Biochemist: The target is the ribosomal processing cysteine protease Prp from an Acholeplasmataceae bacterium: MIRVTVKTYNQFIEEITVSGHANYAEAGYDIVCSAVSTAMYLSLGLIEKVCSKYDFQSNEDEAVMQLKIFETNDLTEMVLDNLVNSLEGISADYADYLQVKIVNRR

The starting nanobody, numbered sequentially along its chain, is: QVQLVESGGGLVQPGGSLRLSCAASGFTLSYFNMGWFRQDPGKEREFVAALIAIGGSTAYADSVKGRFTISRDNAKNTLYLQMNNPKPEDTAVYYCARILYLNGNGDSSYVLYWGQGTQVTVSS

All the structures and binding effects we discuss are computed, not measured.

What would you expect from Phe27His/Asn33Gln in the binder's CDR1?

Structural biologist: Phe27 grazes target Asp74, and Asn33 has no lasting contact. Expect stronger binding, probably, so this becomes the running best. His27 still grazes Asp74, Gln33 brushes target Asp81 and Asn85, and binder Tyr101 stops packing against Asn85. Such light contacts hardly explain the gain.

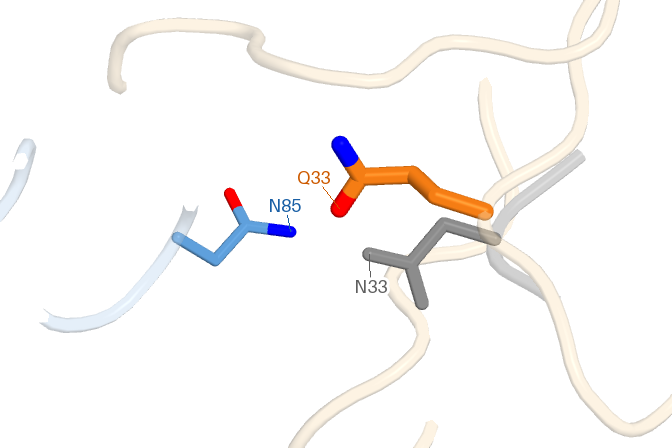
Asn33Gln near target Asn85, with the old side chain gray, the new one orange and target residues blue. In every panel, a dashed line is a polar contact in that particular model; the discussion ignores those that don't recur across predictions.

Biochemist: Tighter or looser binding after Tyr101Arg in CDR3?

Structural biologist: Tyr101 rests against target Glu88. The prediction is tighter, and the mutation stays. Arginine keeps that packing, forms a salt bridge with Glu88, reaches target Ile102 and hydrogen-bonds to the backbone of target Val100. Its length and positive charge probably suit this acidic spot.

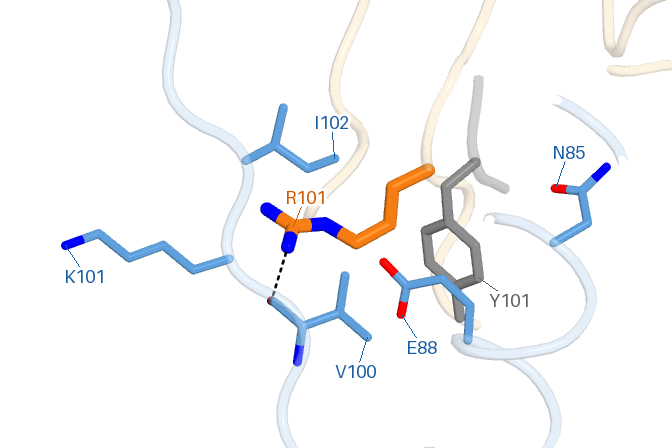
Tyr101Arg with target Glu88, Val100 and Ile102.

Biochemist: Imagine the running best with Ile99Val/Leu102Ala in CDR3. How does its affinity compare?

Structural biologist: Ile99 skims target Asp81, while Leu102 has no stable partner. Predicted affinity is far lower, so the pair is dropped. Those positions' contacts are unchanged, but binder Arg101 loses its packing and backbone hydrogen bond to target Glu88 and Val100, respectively, and framework Val2 leaves target Phe12. The smaller side chains may let the loop shift.

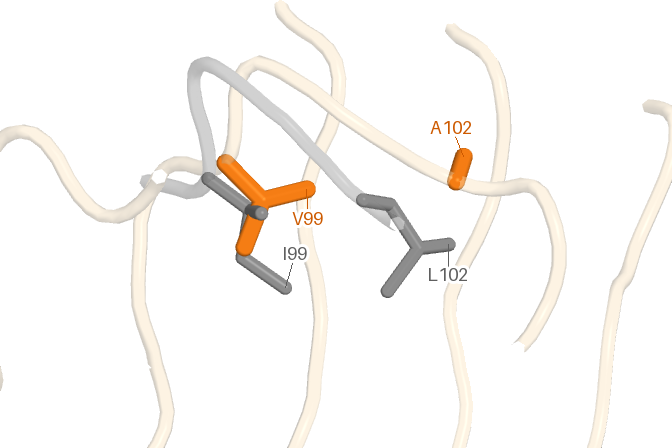
Ile99Val/Leu102Ala, with no target residue close enough to draw.

Biochemist: Does Tyr110Phe/Leu112Gln make a better or a worse binder?

Structural biologist: In CDR3, Tyr110 lies against target Ile102, and Leu112 covers target Thr8, Gln11 and Phe12. A far worse binder is predicted, and neither mutation stays. No reliable binding arrangement emerges. Losing the hydroxyl, making a hydrophobic contact polar, or both could be responsible.

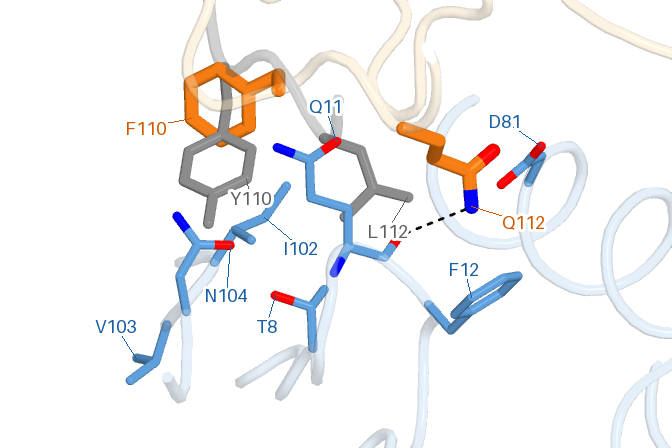
Tyr110Phe/Leu112Gln with target Thr8, Gln11, Phe12 and Ile102.

Biochemist: Verdict on Thr28Phe/Tyr31Gly/Leu100Glu?

Structural biologist: In CDR1, Thr28 hydrogen-bonds to target Asp74, and Tyr31 covers target Asp74, Leu75 and Met78. CDR3's Leu100 nestles against target Ile13, Val84 and Ile102. The set is predicted to be highly detrimental and is discarded. The binder's placement becomes uncertain. Removing a ring and putting charge into a hydrophobic patch are plausible costs, though the three effects are inseparable.

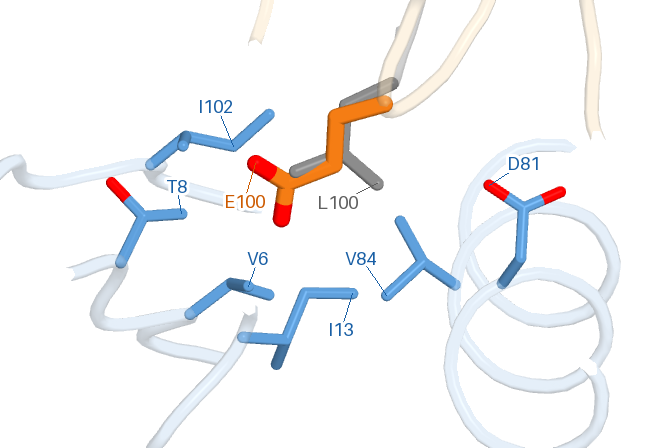
Leu100Glu laid onto the earlier design's pose, with target Ile13, Val84 and Ile102.

Biochemist: What would you expect from Tyr31Gly/Phe32Ser?

Structural biologist: Both rings lie along a target helix, with Phe32 against its Glu77 and Asp81. Expect much weaker binding, so the running best stands. There is no dependable model of the complex, possibly because such small residues cannot cover the helix.

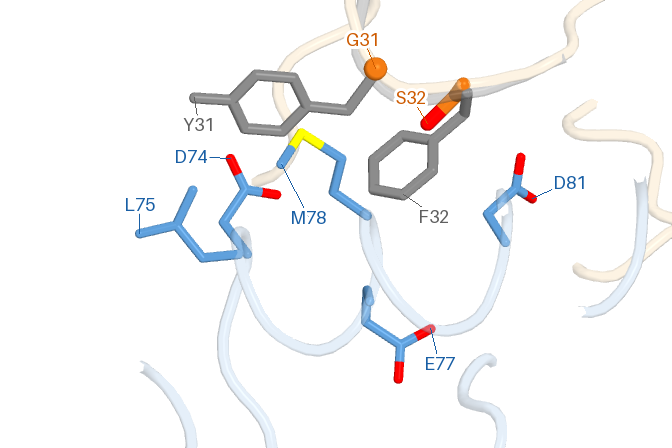
Tyr31Gly/Phe32Ser laid onto the earlier design's pose, with target Asp74, Leu75, Glu77, Met78 and Asp81.

Biochemist: Tighter or looser after Tyr31Val/Leu112Asn?

Structural biologist: Tyr31 sits on that helix, and Leu112 on the patch around target Phe12. Far looser, by prediction, and the pair is rejected. The binder finds no convincing position. Both side chains shrink and one turns polar, which could weaken packing at either site.

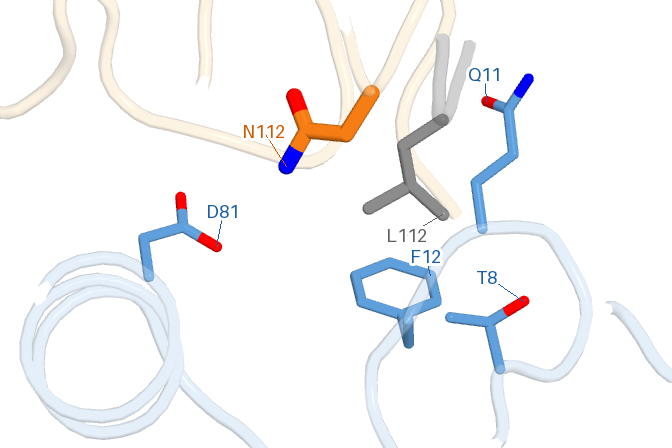
Leu112Asn with target Thr8, Gln11 and Phe12.

Biochemist: Imagine Leu102Ala/Asp107Pro/Tyr113Trp in CDR3. How does affinity compare?

Structural biologist: Of these, only Tyr113 steadily touches the target, at Gln11. Computed affinity is higher, making this the running best. Trp113 keeps that packing and adds a hydrogen bond to Gln11's backbone, while Ala102 and Pro107 make no lasting contact. Binder His27 also takes over one of Thr28's hydrogen bonds to target Asp74. The indole may help, or proline may stiffen the loop, but neither is tested alone.

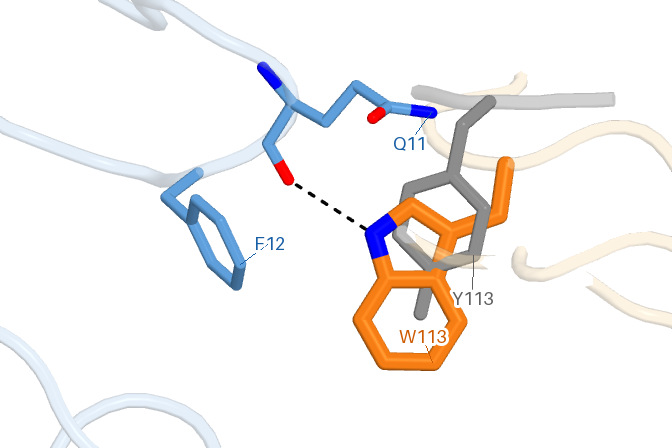
Tyr113Trp with target Gln11 and Phe12.

Biochemist: Is the binder better or worse with Arg98Asn?

Structural biologist: Arg98, in CDR3, forms salt bridges with target Glu77 and Asp81. The modelled binder is far worse, so arginine stays. No trustworthy complex remains, probably because short, neutral asparagine cannot pair with those two acids.

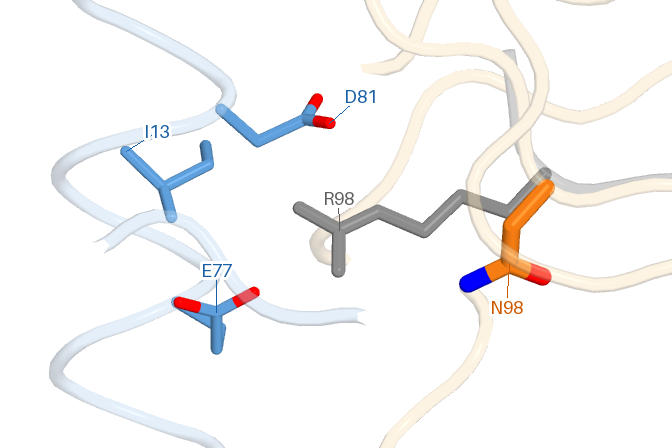
Arg98Asn laid onto the earlier design's pose, with target Glu77 and Asp81.

Biochemist: Verdict on Ile99Val/Ser109Tyr in CDR3?

Structural biologist: Ile99 skims target Asp81, and Ser109 has no regular contact. Beneficial, as predicted here, and both carry forward. Neither gains a contact, but binder Ala102 now meets target Val100 and Ile102, and binder Asn103's backbone hydrogen-bonds to target Glu88. Binder Arg101 gives up its salt bridge and packing with Glu88 and its bond to Val100. The loop seems to resettle. Val99 and Ala102, unfavorable together earlier, now coexist, suggesting that context matters.

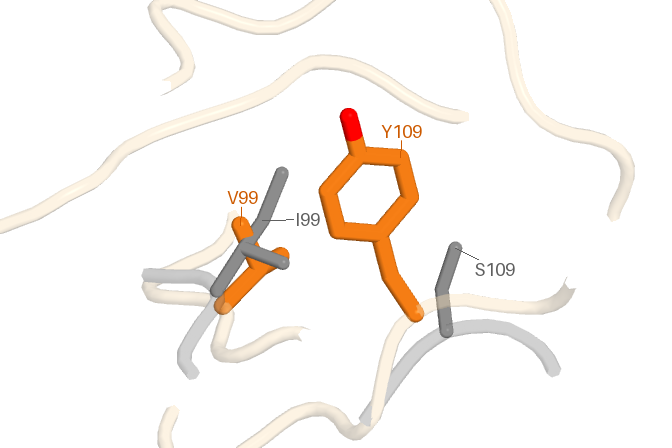
Ile99Val/Ser109Tyr, with no target residue close enough to draw.

Biochemist: What would you expect from Ile54Asn/Gly104Ser?

Structural biologist: CDR2's Ile54 leans on target Asn82, and CDR3's Gly104 bonds backbone to backbone with target Val100. Expect weaker binding, so neither stays. Asn54 only brushes target Asn82, Asn85 and Ser86, and Ser104 bonds to Val100 through its side chain instead. Binder Arg101 regains packing, but Ala102 and Asn103 lose theirs. Lost packing in either loop could explain it.

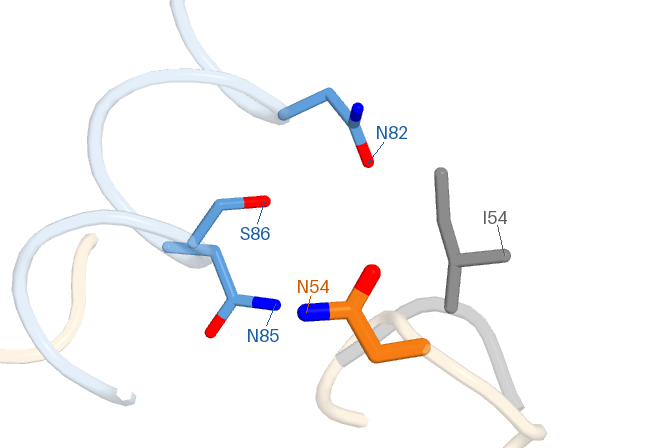
Ile54Asn with target Asn82, Asn85 and Ser86.

Biochemist: Tighter or looser after Tyr31Phe/Tyr110Lys?

Structural biologist: Tyr31 covers its helical patch, while Tyr110 now touches target Thr8 and Ile102, hydrogen-bonding to Thr8. Much looser is the prediction, and the pair is dropped. Phe31 keeps its packing, but Lys110 loses Thr8. Binder Asn103 loses target Ser91 and Gln99, and a backbone bond to target Gln11 passes from binder Val2 to Leu112. The contacts point toward lysine, without clearing phenylalanine.

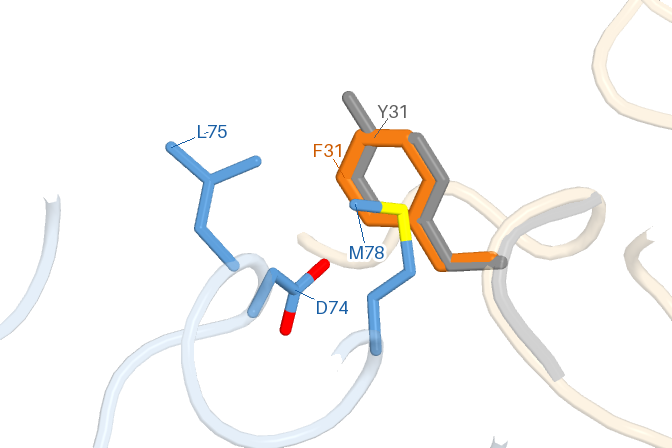
Tyr31Phe with target Asp74, Leu75 and Met78.

Biochemist: Suppose the only change is Ile52Gln in CDR2. How does affinity compare?

Structural biologist: Ile52 just reaches target Asn85. Predicted affinity is comparable, and the running best stands. Gln52 has no persistent contact, suggesting that this light touch matters little.

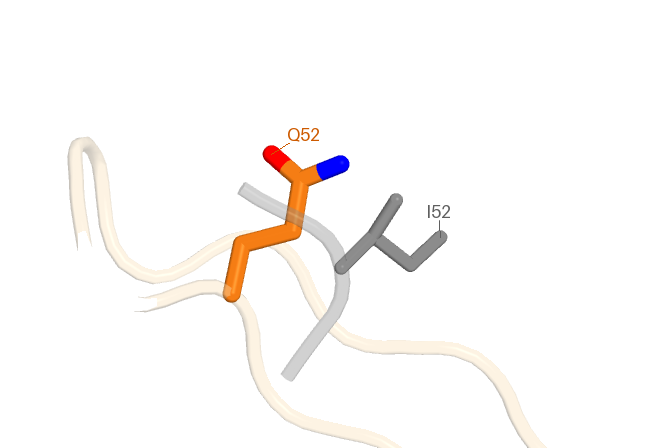
Ile52Gln, with no target residue close enough to draw.

Biochemist: Does Arg101Gln make a better or a worse binder?

Structural biologist: By now, Arg101 only grazes target Val84 and Glu88. A worse binder is predicted, so arginine remains. Glutamine grazes the same residues, and binder Asn103 gains packing against Glu88. The contacts don't explain the loss, though longer-range charge attraction might.

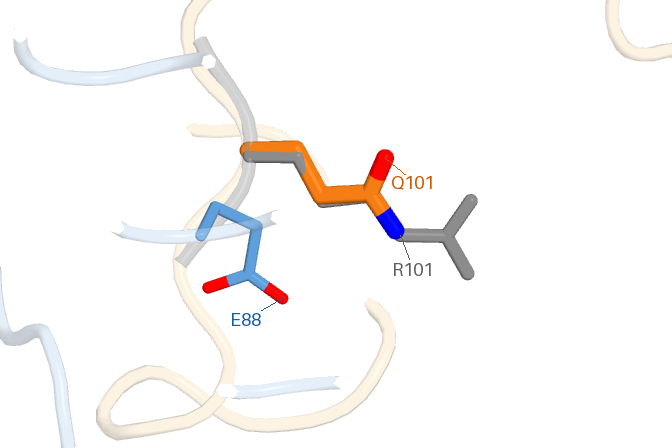
Arg101Gln with target Glu88.

Biochemist: Verdict on Ala53Val in CDR2?

Structural biologist: Ala53 has no consistent target contact. The computed effect is neutral, and the mutation is not kept. Val53 brushes target Asp81 and binder Arg101 settles against target Glu88, apparently adding little.

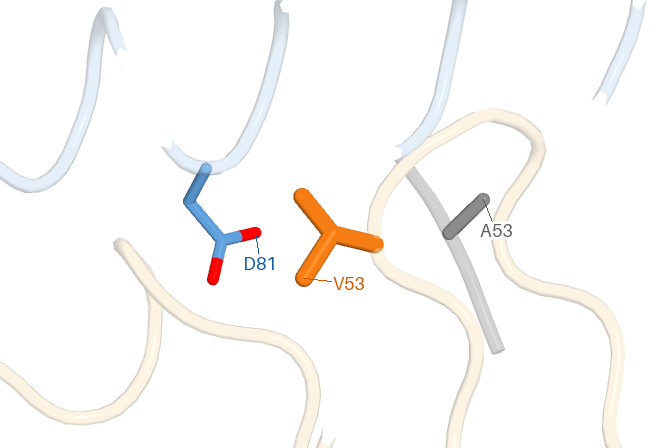
Ala53Val with target Asp81.

Biochemist: What would you expect from Gln33His/Leu100Tyr?

Structural biologist: Gln33 lightly touches target Asp81 and Asn85, while Leu100 sits among target Ile13, Val84 and Ile102. Expect far weaker binding, so both are rejected. The binder cannot be placed reliably. Tyrosine may be too bulky or polar for that patch, although histidine could contribute.

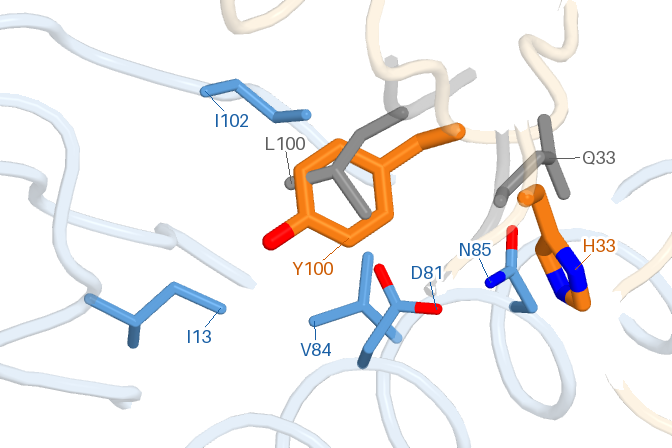
Gln33His/Leu100Tyr with target Ile13, Asp81, Val84, Asn85 and Ile102.

Biochemist: Tighter or looser after Gly104Leu?

Structural biologist: Gly104 makes that backbone hydrogen bond with target Val100. Modelled binding is far looser, so glycine stays. Leucine meets target Gln99 but loses the bond, and binder Asn105 leaves target Lys101. Serine also loses this backbone pairing, so it may need glycine's small size or flexibility.

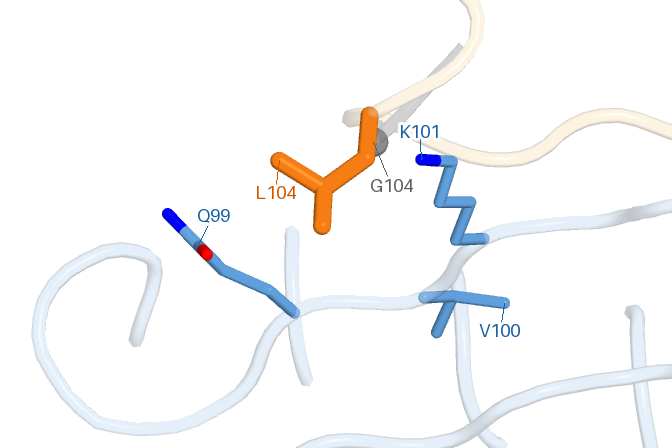
Gly104Leu with target Gln99, Val100 and Lys101.

Biochemist: Which design is best overall?

Structural biologist: The one carrying Phe27His/Asn33Gln/Ile99Val/Tyr101Arg/Leu102Ala/Asp107Pro/Ser109Tyr/Tyr113Trp. It is predicted to bind far better than the start, with a confidently modelled interface: QVQLVESGGGLVQPGGSLRLSCAASGHTLSYFQMGWFRQDPGKEREFVAALIAIGGSTAYADSVKGRFTISRDNAKNTLYLQMNNPKPEDTAVYYCARVLRANGNGPSYYVLWWGQGTQVTVSS

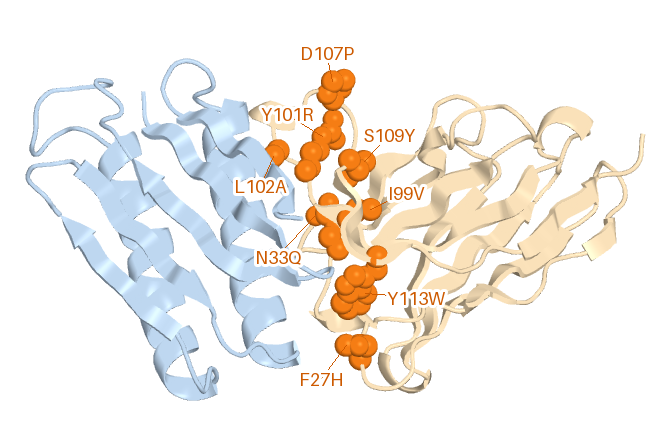
The final complex, with the target pale blue, the binder pale orange and side chains that differ from the start as orange spheres.

Biochemist: What does this target want from a binder?

Structural biologist: The predictions most directly favor three binder residues: Arg98 for target Glu77 and Asp81, Arg101 near target Glu88, and Gly104 for backbone pairing with target Val100.

On evidence from combined mutations, they also favor aromatics at binder positions 31 and 32 along the target helix, Leu100 in the hydrophobic patch, and Tyr110, Leu112 and Trp113 around target Thr8, Gln11 and Phe12. Binder His27, Thr28, Asn103 and Asn105 supply further hydrogen bonds, while positions 52 and 53 tolerate the changes tried.

They argue against neutralizing those arginines or enlarging Gly104 and, less directly, against stripping the rings at 31 and 32 or replacing the two leucines with polar residues.